# Substitutions in a minibinder against a DUF4843 domain-containing protein

The binder covers a patch of strands and loops on a DUF4843 domain-containing protein from Bacteroidota, a surface that mixes aromatic rings, prolines and leucines with polar groups. The starting design, 69 residues long, meets it mainly through helices 2 and 3 and the loop preceding helix 2.

Target sequence: MKRTILYSTAWIMLLLTACGKEEQQPFDHPFLHIMNNNTSSETVNYMANSVRTYNVYLSSKPLTENLEVTFQVTPGNGLKEGVDYEMVTPGNTLVFLPGIYDMPIRVRWMASPALDPNNDNTLTIELVSNSQGITLGLPGPDQLQKKFVITKVR

Starting binder: QKIEDLSYDEFISLLESYKDNPKIQYHFQSVKLQAKKISKDSSDEDIKKLKDLFALHLKSYKEYKEENQ

All structures and outcomes here come from computational prediction, and none from an assay. Each trial makes one substitution in the reference, the best design so far, and is carried forward only if it improves on it. Residues belong to the binder unless marked as the target's.

## Trial 1: phenylalanine in place of Glu67

Predicted affinity increases with phenylalanine at 67, and this design becomes the reference. Glu67, in helix 3, only grazes target Pro141, and the ring finds no steady partner, so its own contacts do not explain the gain. Elsewhere, Lys23 gains contact with target Pro26, and Tyr64 with target Gly140.

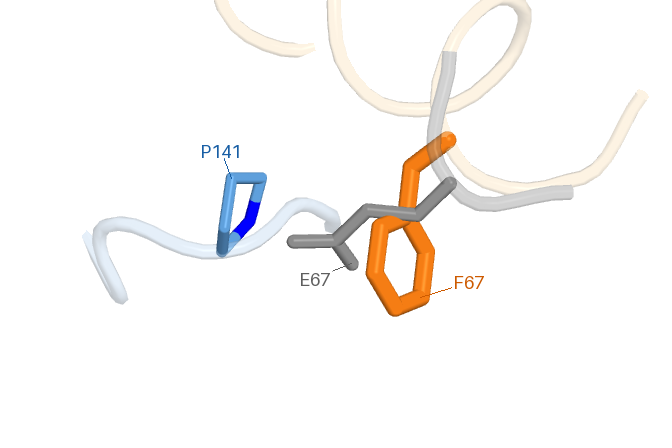
Phenylalanine in place of Glu67 near target Pro141, with the old side chain gray, the new one orange and target residues blue. Here and below, any dashes link polar atoms that lie close in one sampled model; some don't hold up in repeat predictions, and the text doesn't count them.

## Trial 2: arginine in place of Gln29

Arginine at 29, in helix 2, is predicted to be beneficial and joins Phe67 in the reference. Like glutamine, it lies against target Ser59 and Tyr101, but its backbone hydrogen-bond partner is target Ser60 instead of Leu58. The longer side chain may favor the accompanying repositioning: Pro22 takes over from Lys23 in bonding to the backbone of target Phe27, Tyr26 meets that residue, and His27 hydrogen-bonds to target His29.

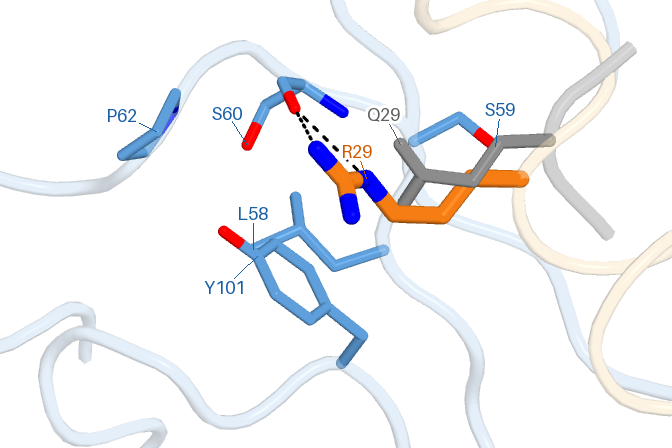
Arginine in place of Gln29, with target Leu58, Ser59, Ser60, Pro62 and Tyr101.

## Trial 3: isoleucine in place of Leu56

Isoleucine at 56 lowers predicted affinity. This helix 3 position keeps its contacts with target Leu138 and Leu144 and adds target Gln145, but Pro22 loses its backbone bond. Branching close to the main chain may suit the helix less well.

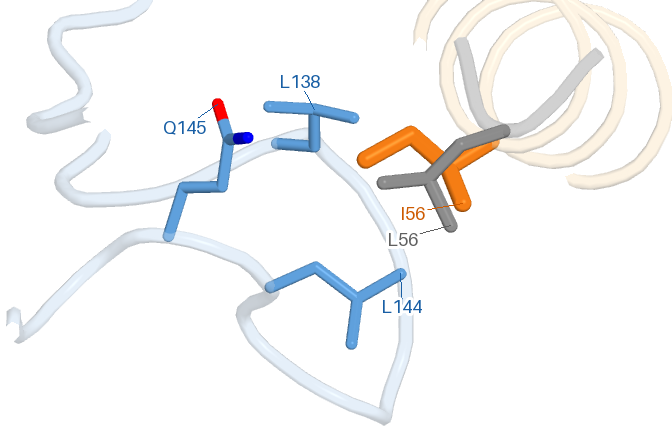
Isoleucine in place of Leu56, with target Leu138, Leu144 and Gln145.

## Trial 4: methionine in place of His27

Methionine at 27 is predicted to be deleterious. The helix 2 histidine hydrogen-bonds to target His29 and rests against target Phe31 and Pro139. Methionine merely brushes target Phe31 and Ser59 as the binder moves, suggesting that a flexible nonpolar chain cannot replace a polar ring here.

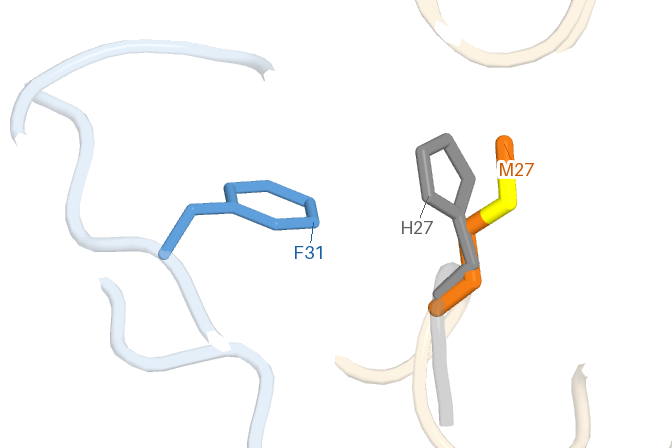
Methionine in place of His27 near target Phe31, with the old binder overlaid on the new pose.

## Trial 5: phenylalanine in place of Leu53

Predicted affinity drops sharply with phenylalanine at 53, in helix 3. The ring retains leucine's contacts with target Met35 and Asn38 and adds target His33. However, the binder is displaced, and Pro22, Tyr26 and His27 lose their links to target Phe27 and His29. The ring is probably too bulky.

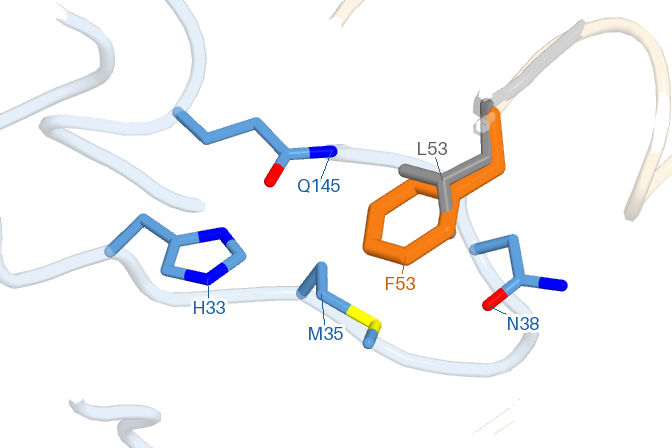
Phenylalanine in place of Leu53, with target His33, Met35, Asn38 and Gln145 and the old binder overlaid on the new pose.

## Trial 6: glutamate in place of Phe67

Restoring glutamate at 67 is predicted to be neutral, so phenylalanine stays. In the current reference the ring does reach target Pro141, while glutamate touches both that proline and target Gly140. The advantage seen in trial 1 is not evident with Arg29 present.

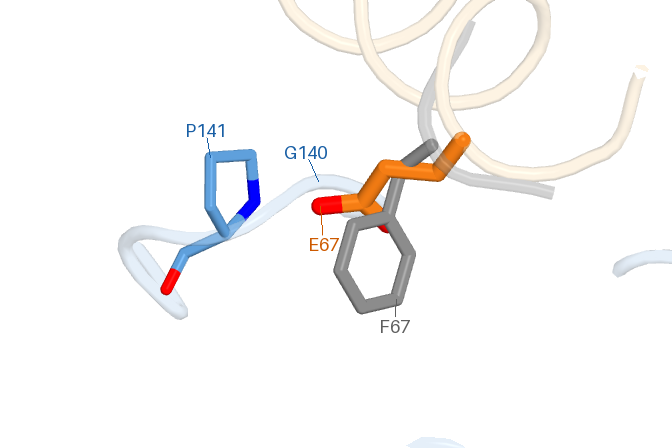
Glutamate in place of Phe67, with target Gly140 and Pro141.

## Trial 7: tyrosine in place of Phe67

Tyrosine at 67 leaves predicted affinity about the same. Either ring lies against target Pro141, and the added hydroxyl finds no hydrogen-bond partner on the target. The position appears tolerant, and the reference keeps phenylalanine.

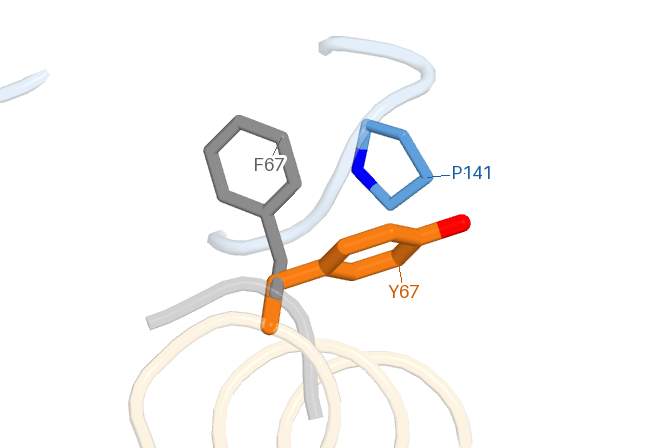
Tyrosine in place of Phe67, with target Pro141.

## Trial 8: leucine in place of Ser60

Leucine at 60 is predicted to be strongly deleterious. The helix 3 serine sits against target Leu138 and hydrogen-bonds to the backbone of target Pro139. Leucine touches both but cannot make that bond, and the binder shifts. Added bulk and the missing hydroxyl may both contribute.

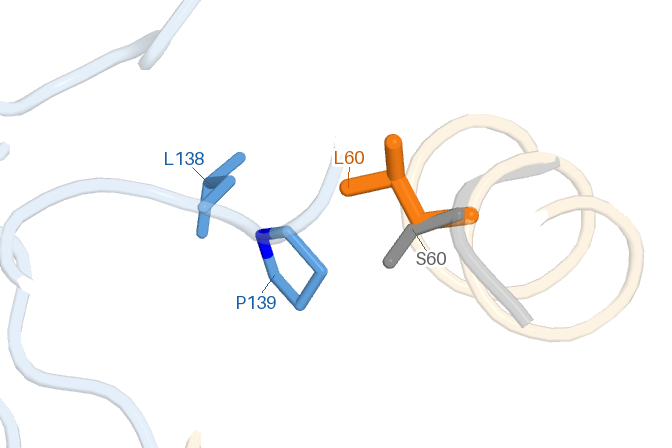
Leucine in place of Ser60, with target Leu138 and Pro139 and the old binder overlaid on the new pose.

## Trial 9: glutamate in place of Leu33

With glutamate at 33, predicted affinity decreases. Leucine extends from helix 2 onto target Tyr57, whereas glutamate holds no steady contact, and Arg29 also leaves target Ser59. A carboxylate is probably a poor substitute for hydrocarbon against this aromatic ring.

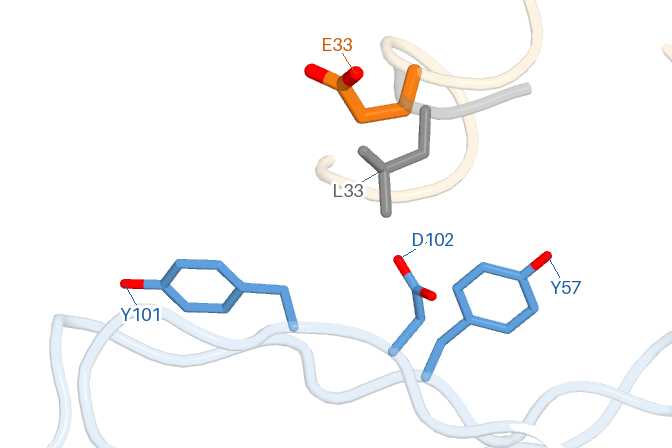
Glutamate in place of Leu33, with target Tyr57, Tyr101 and Asp102.

## Trial 10: serine in place of Tyr61

Serine at 61 reduces predicted affinity. The helix 3 tyrosine leans on target His29, while serine touches target Phe27 instead, in an altered pose. The bond from His27 to target His29 also disappears, so the large ring may help hold that histidine in place.

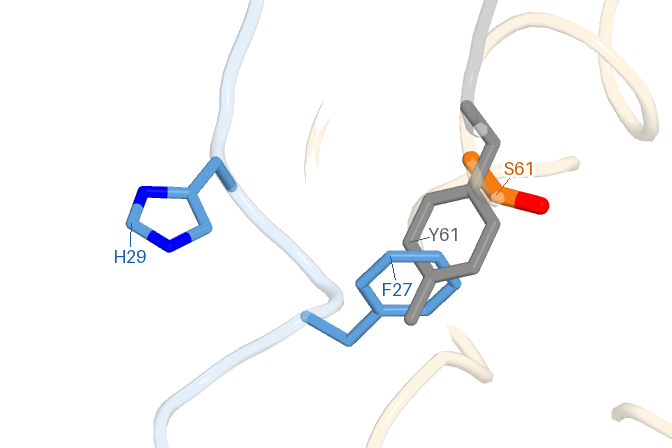
Serine in place of Tyr61, with target Phe27 and His29.

## Trial 11: aspartate in place of Lys23

Aspartate at 23 causes a large decrease in predicted affinity. The loop lysine lies along target Gln25; the short acid only skims target Gln25 and Phe27, and neighboring Pro22 loses its backbone bond. Lost reach may matter, as may negative charge near an acidic stretch of the target.

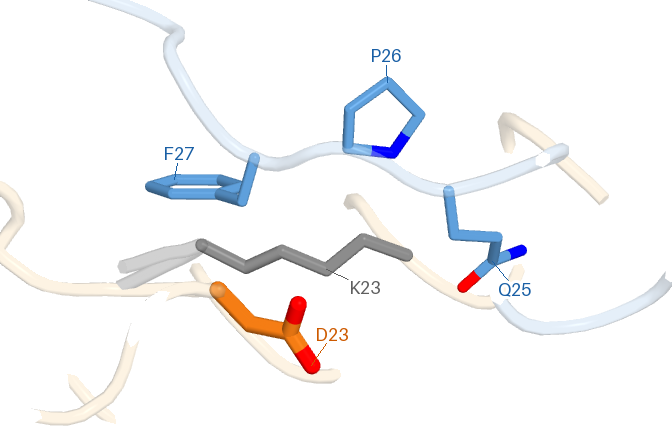
Aspartate in place of Lys23, with target Gln25, Pro26 and Phe27.

## Trial 12: leucine in place of Lys23

Leucine at 23 is predicted to be deleterious, though less so than aspartate. It trades target Gln25 for target Gln24 and Pro26 and takes over Pro22's backbone bond to target Phe27 as the binder resettles. Both replacements remove a long, positive side chain, which this loop seems to prefer.

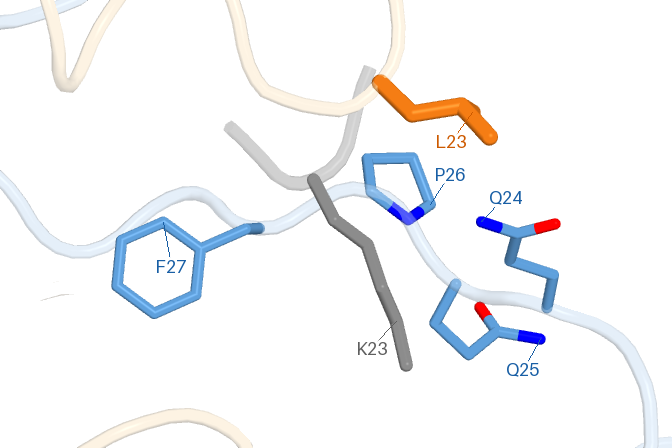
Leucine in place of Lys23, with target Gln24, Gln25, Pro26 and Phe27.

## Trial 13: histidine in place of Leu50

Predicted affinity falls steeply with histidine at 50, in helix 3. Leucine has only marginal contact with target Asn38, and histidine hydrogen-bonds to it. Yet the binder moves, losing the links of Pro22, Tyr26 and His27 to target Phe27 and His29, which apparently outweighs the new bond.

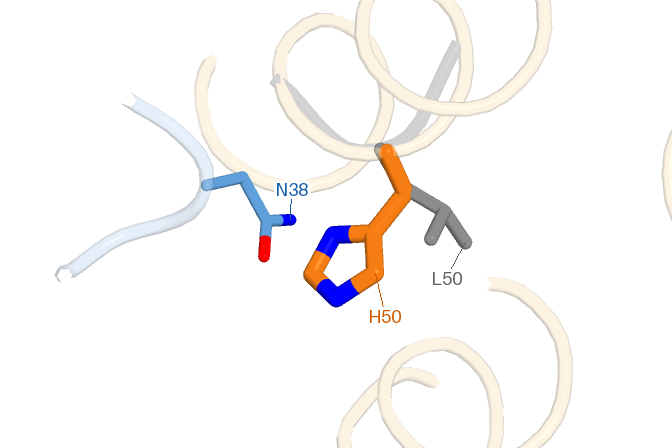
Histidine in place of Leu50 near target Asn38, with the old binder overlaid on the new pose.

## Trial 14: tyrosine in place of His57

Tyrosine at 57 is predicted to be highly deleterious. The helix 3 histidine contacts target Leu138; tyrosine keeps this, reaches target Phe31, and hydrogen-bonds to target His33 and Gln145. The larger ring may force the observed change of pose, which breaks the same three links as in trial 13.

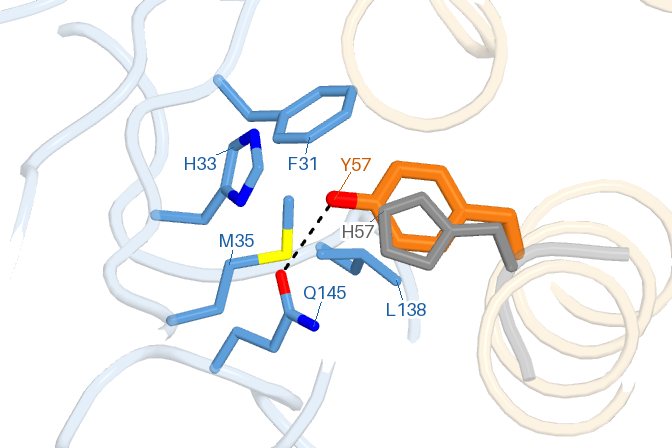
Tyrosine in place of His57, with target Phe31, His33, Met35, Leu138 and Gln145.

## Trial 15: asparagine in place of Leu53

Asparagine at 53 decreases predicted affinity. It hydrogen-bonds to target Asn38 and Gln145 but gives up target Met35, and Leu56 parts from target Leu138 and Leu144. Taken with the phenylalanine result, this suggests a site suited to a medium-sized hydrophobic side chain.

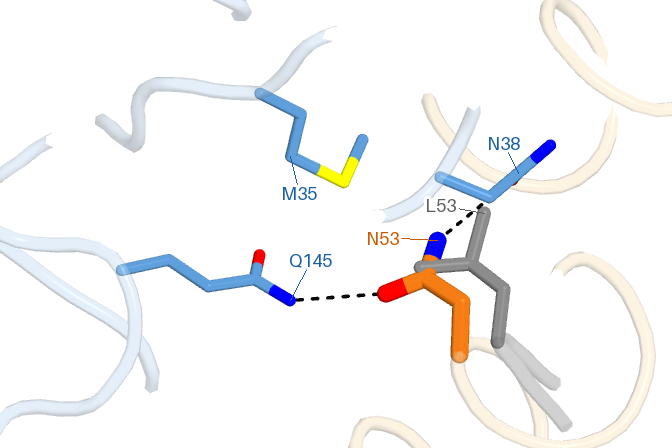
Asparagine in place of Leu53, with target Met35, Asn38 and Gln145.

## Trial 16: asparagine in place of His27

A decrease in predicted affinity follows asparagine at 27. In a shifted pose it touches target Phe27, Asp28 and His29, bonding to the backbone of the last, but abandons histidine's contacts with target Phe31 and Pro139. Since methionine also falls short, ring shape and polarity probably matter together.

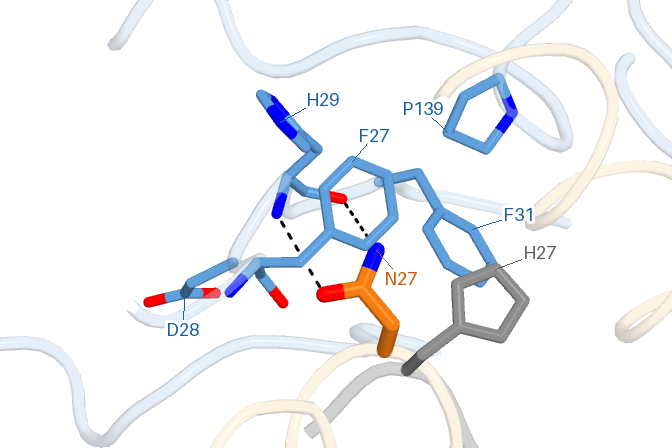
Asparagine in place of His27, with target Phe27, Asp28, His29, Phe31 and Pro139.

## Trial 17: valine in place of Leu33

Valine at 33 is predicted to be severely deleterious. Like glutamate, it loses target Tyr57 and finds no stable alternative, so hydrophobicity alone seems insufficient. Its shorter reach and weaker helix preference may explain why it fares worse than glutamate.

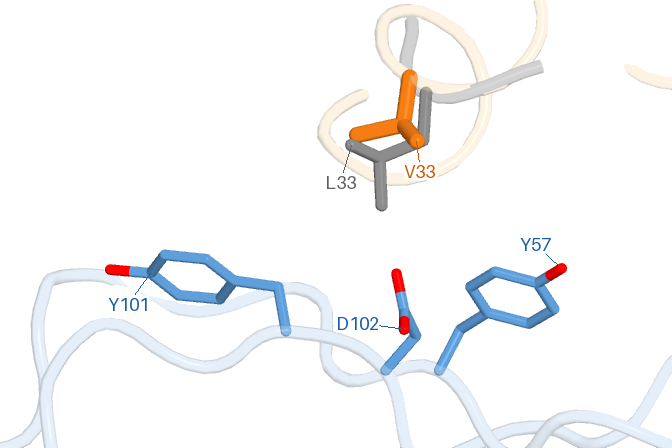
Valine in place of Leu33, with target Tyr57, Tyr101 and Asp102.

## Trial 18: glycine in place of Tyr26

Glycine at 26 greatly reduces predicted affinity. The helix 2 tyrosine spans target Phe27, Ser60, Lys61 and Pro62. Without it, the binder repositions and the backbone at 26 hydrogen-bonds to target Asp28, Ser59 and Ser60, evidently too little to replace the ring's broad contact.

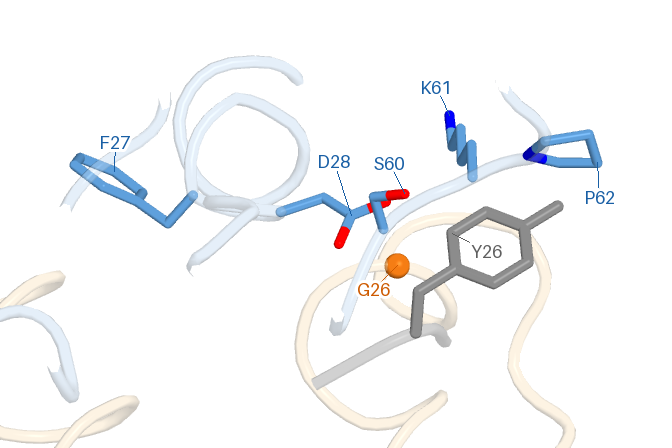
Glycine in place of Tyr26, with target Phe27, Asp28, Ser60, Lys61 and Pro62.

## Trial 19: histidine in place of Tyr26

Histidine at 26 brings a large loss of predicted affinity. It retains target Ser60 and Lys61, adds target Asp28 and bonds to the backbone of target Ser60, but misses target Phe27 and Pro62. As with glycine, failure to bridge those two residues is a plausible cause.

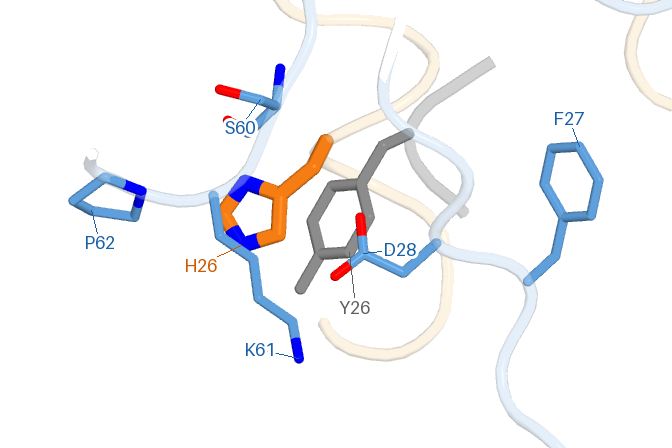
Histidine in place of Tyr26, with target Phe27, Asp28, Ser60, Lys61 and Pro62.

## The final design

The best design is that of trial 2, with arginine in place of Gln29 and phenylalanine in place of Glu67. Its predicted affinity is far above that of the start, and its interface is modelled with confidence.

Final binder: QKIEDLSYDEFISLLESYKDNPKIQYHFRSVKLQAKKISKDSSDEDIKKLKDLFALHLKSYKEYKEFNQ

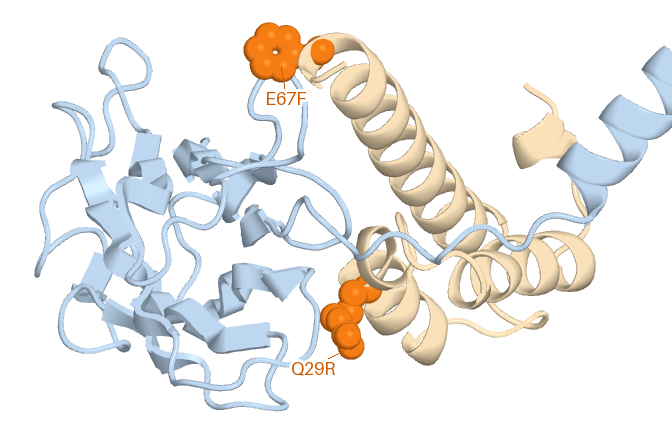
The final complex, with the target pale blue, the binder pale orange and side chains that differ from the start as orange spheres.

## What this target wants from a binder

In the loop and helix 2, the predictions favor a long, positive residue at 23, tyrosine at 26 bridging target Phe27 and Pro62, histidine at 27 against target His29, Phe31 and Pro139, arginine at 29 reaching the backbone of target Ser60, and leucine at 33 on target Tyr57.

In helix 3, they favor leucines at 50, 53 and 56, the latter two covering target Met35, Leu138 and Leu144. They also prefer histidine at 57, a small hydrogen-bond donor at 60 and a large ring at 61. With Arg29 present, position 67 accepts phenylalanine, tyrosine or glutamate.

The predictions disfavor extra bulk at 53, 57 and 60, smaller side chains at 26, 33 and 61, and an acid at 23. New hydrogen bonds or extra contacts are no guarantee of improvement: most weaker designs, even those altered far away, lose the bond from His27 to target His29 and the backbone bond from Pro22 to target Phe27.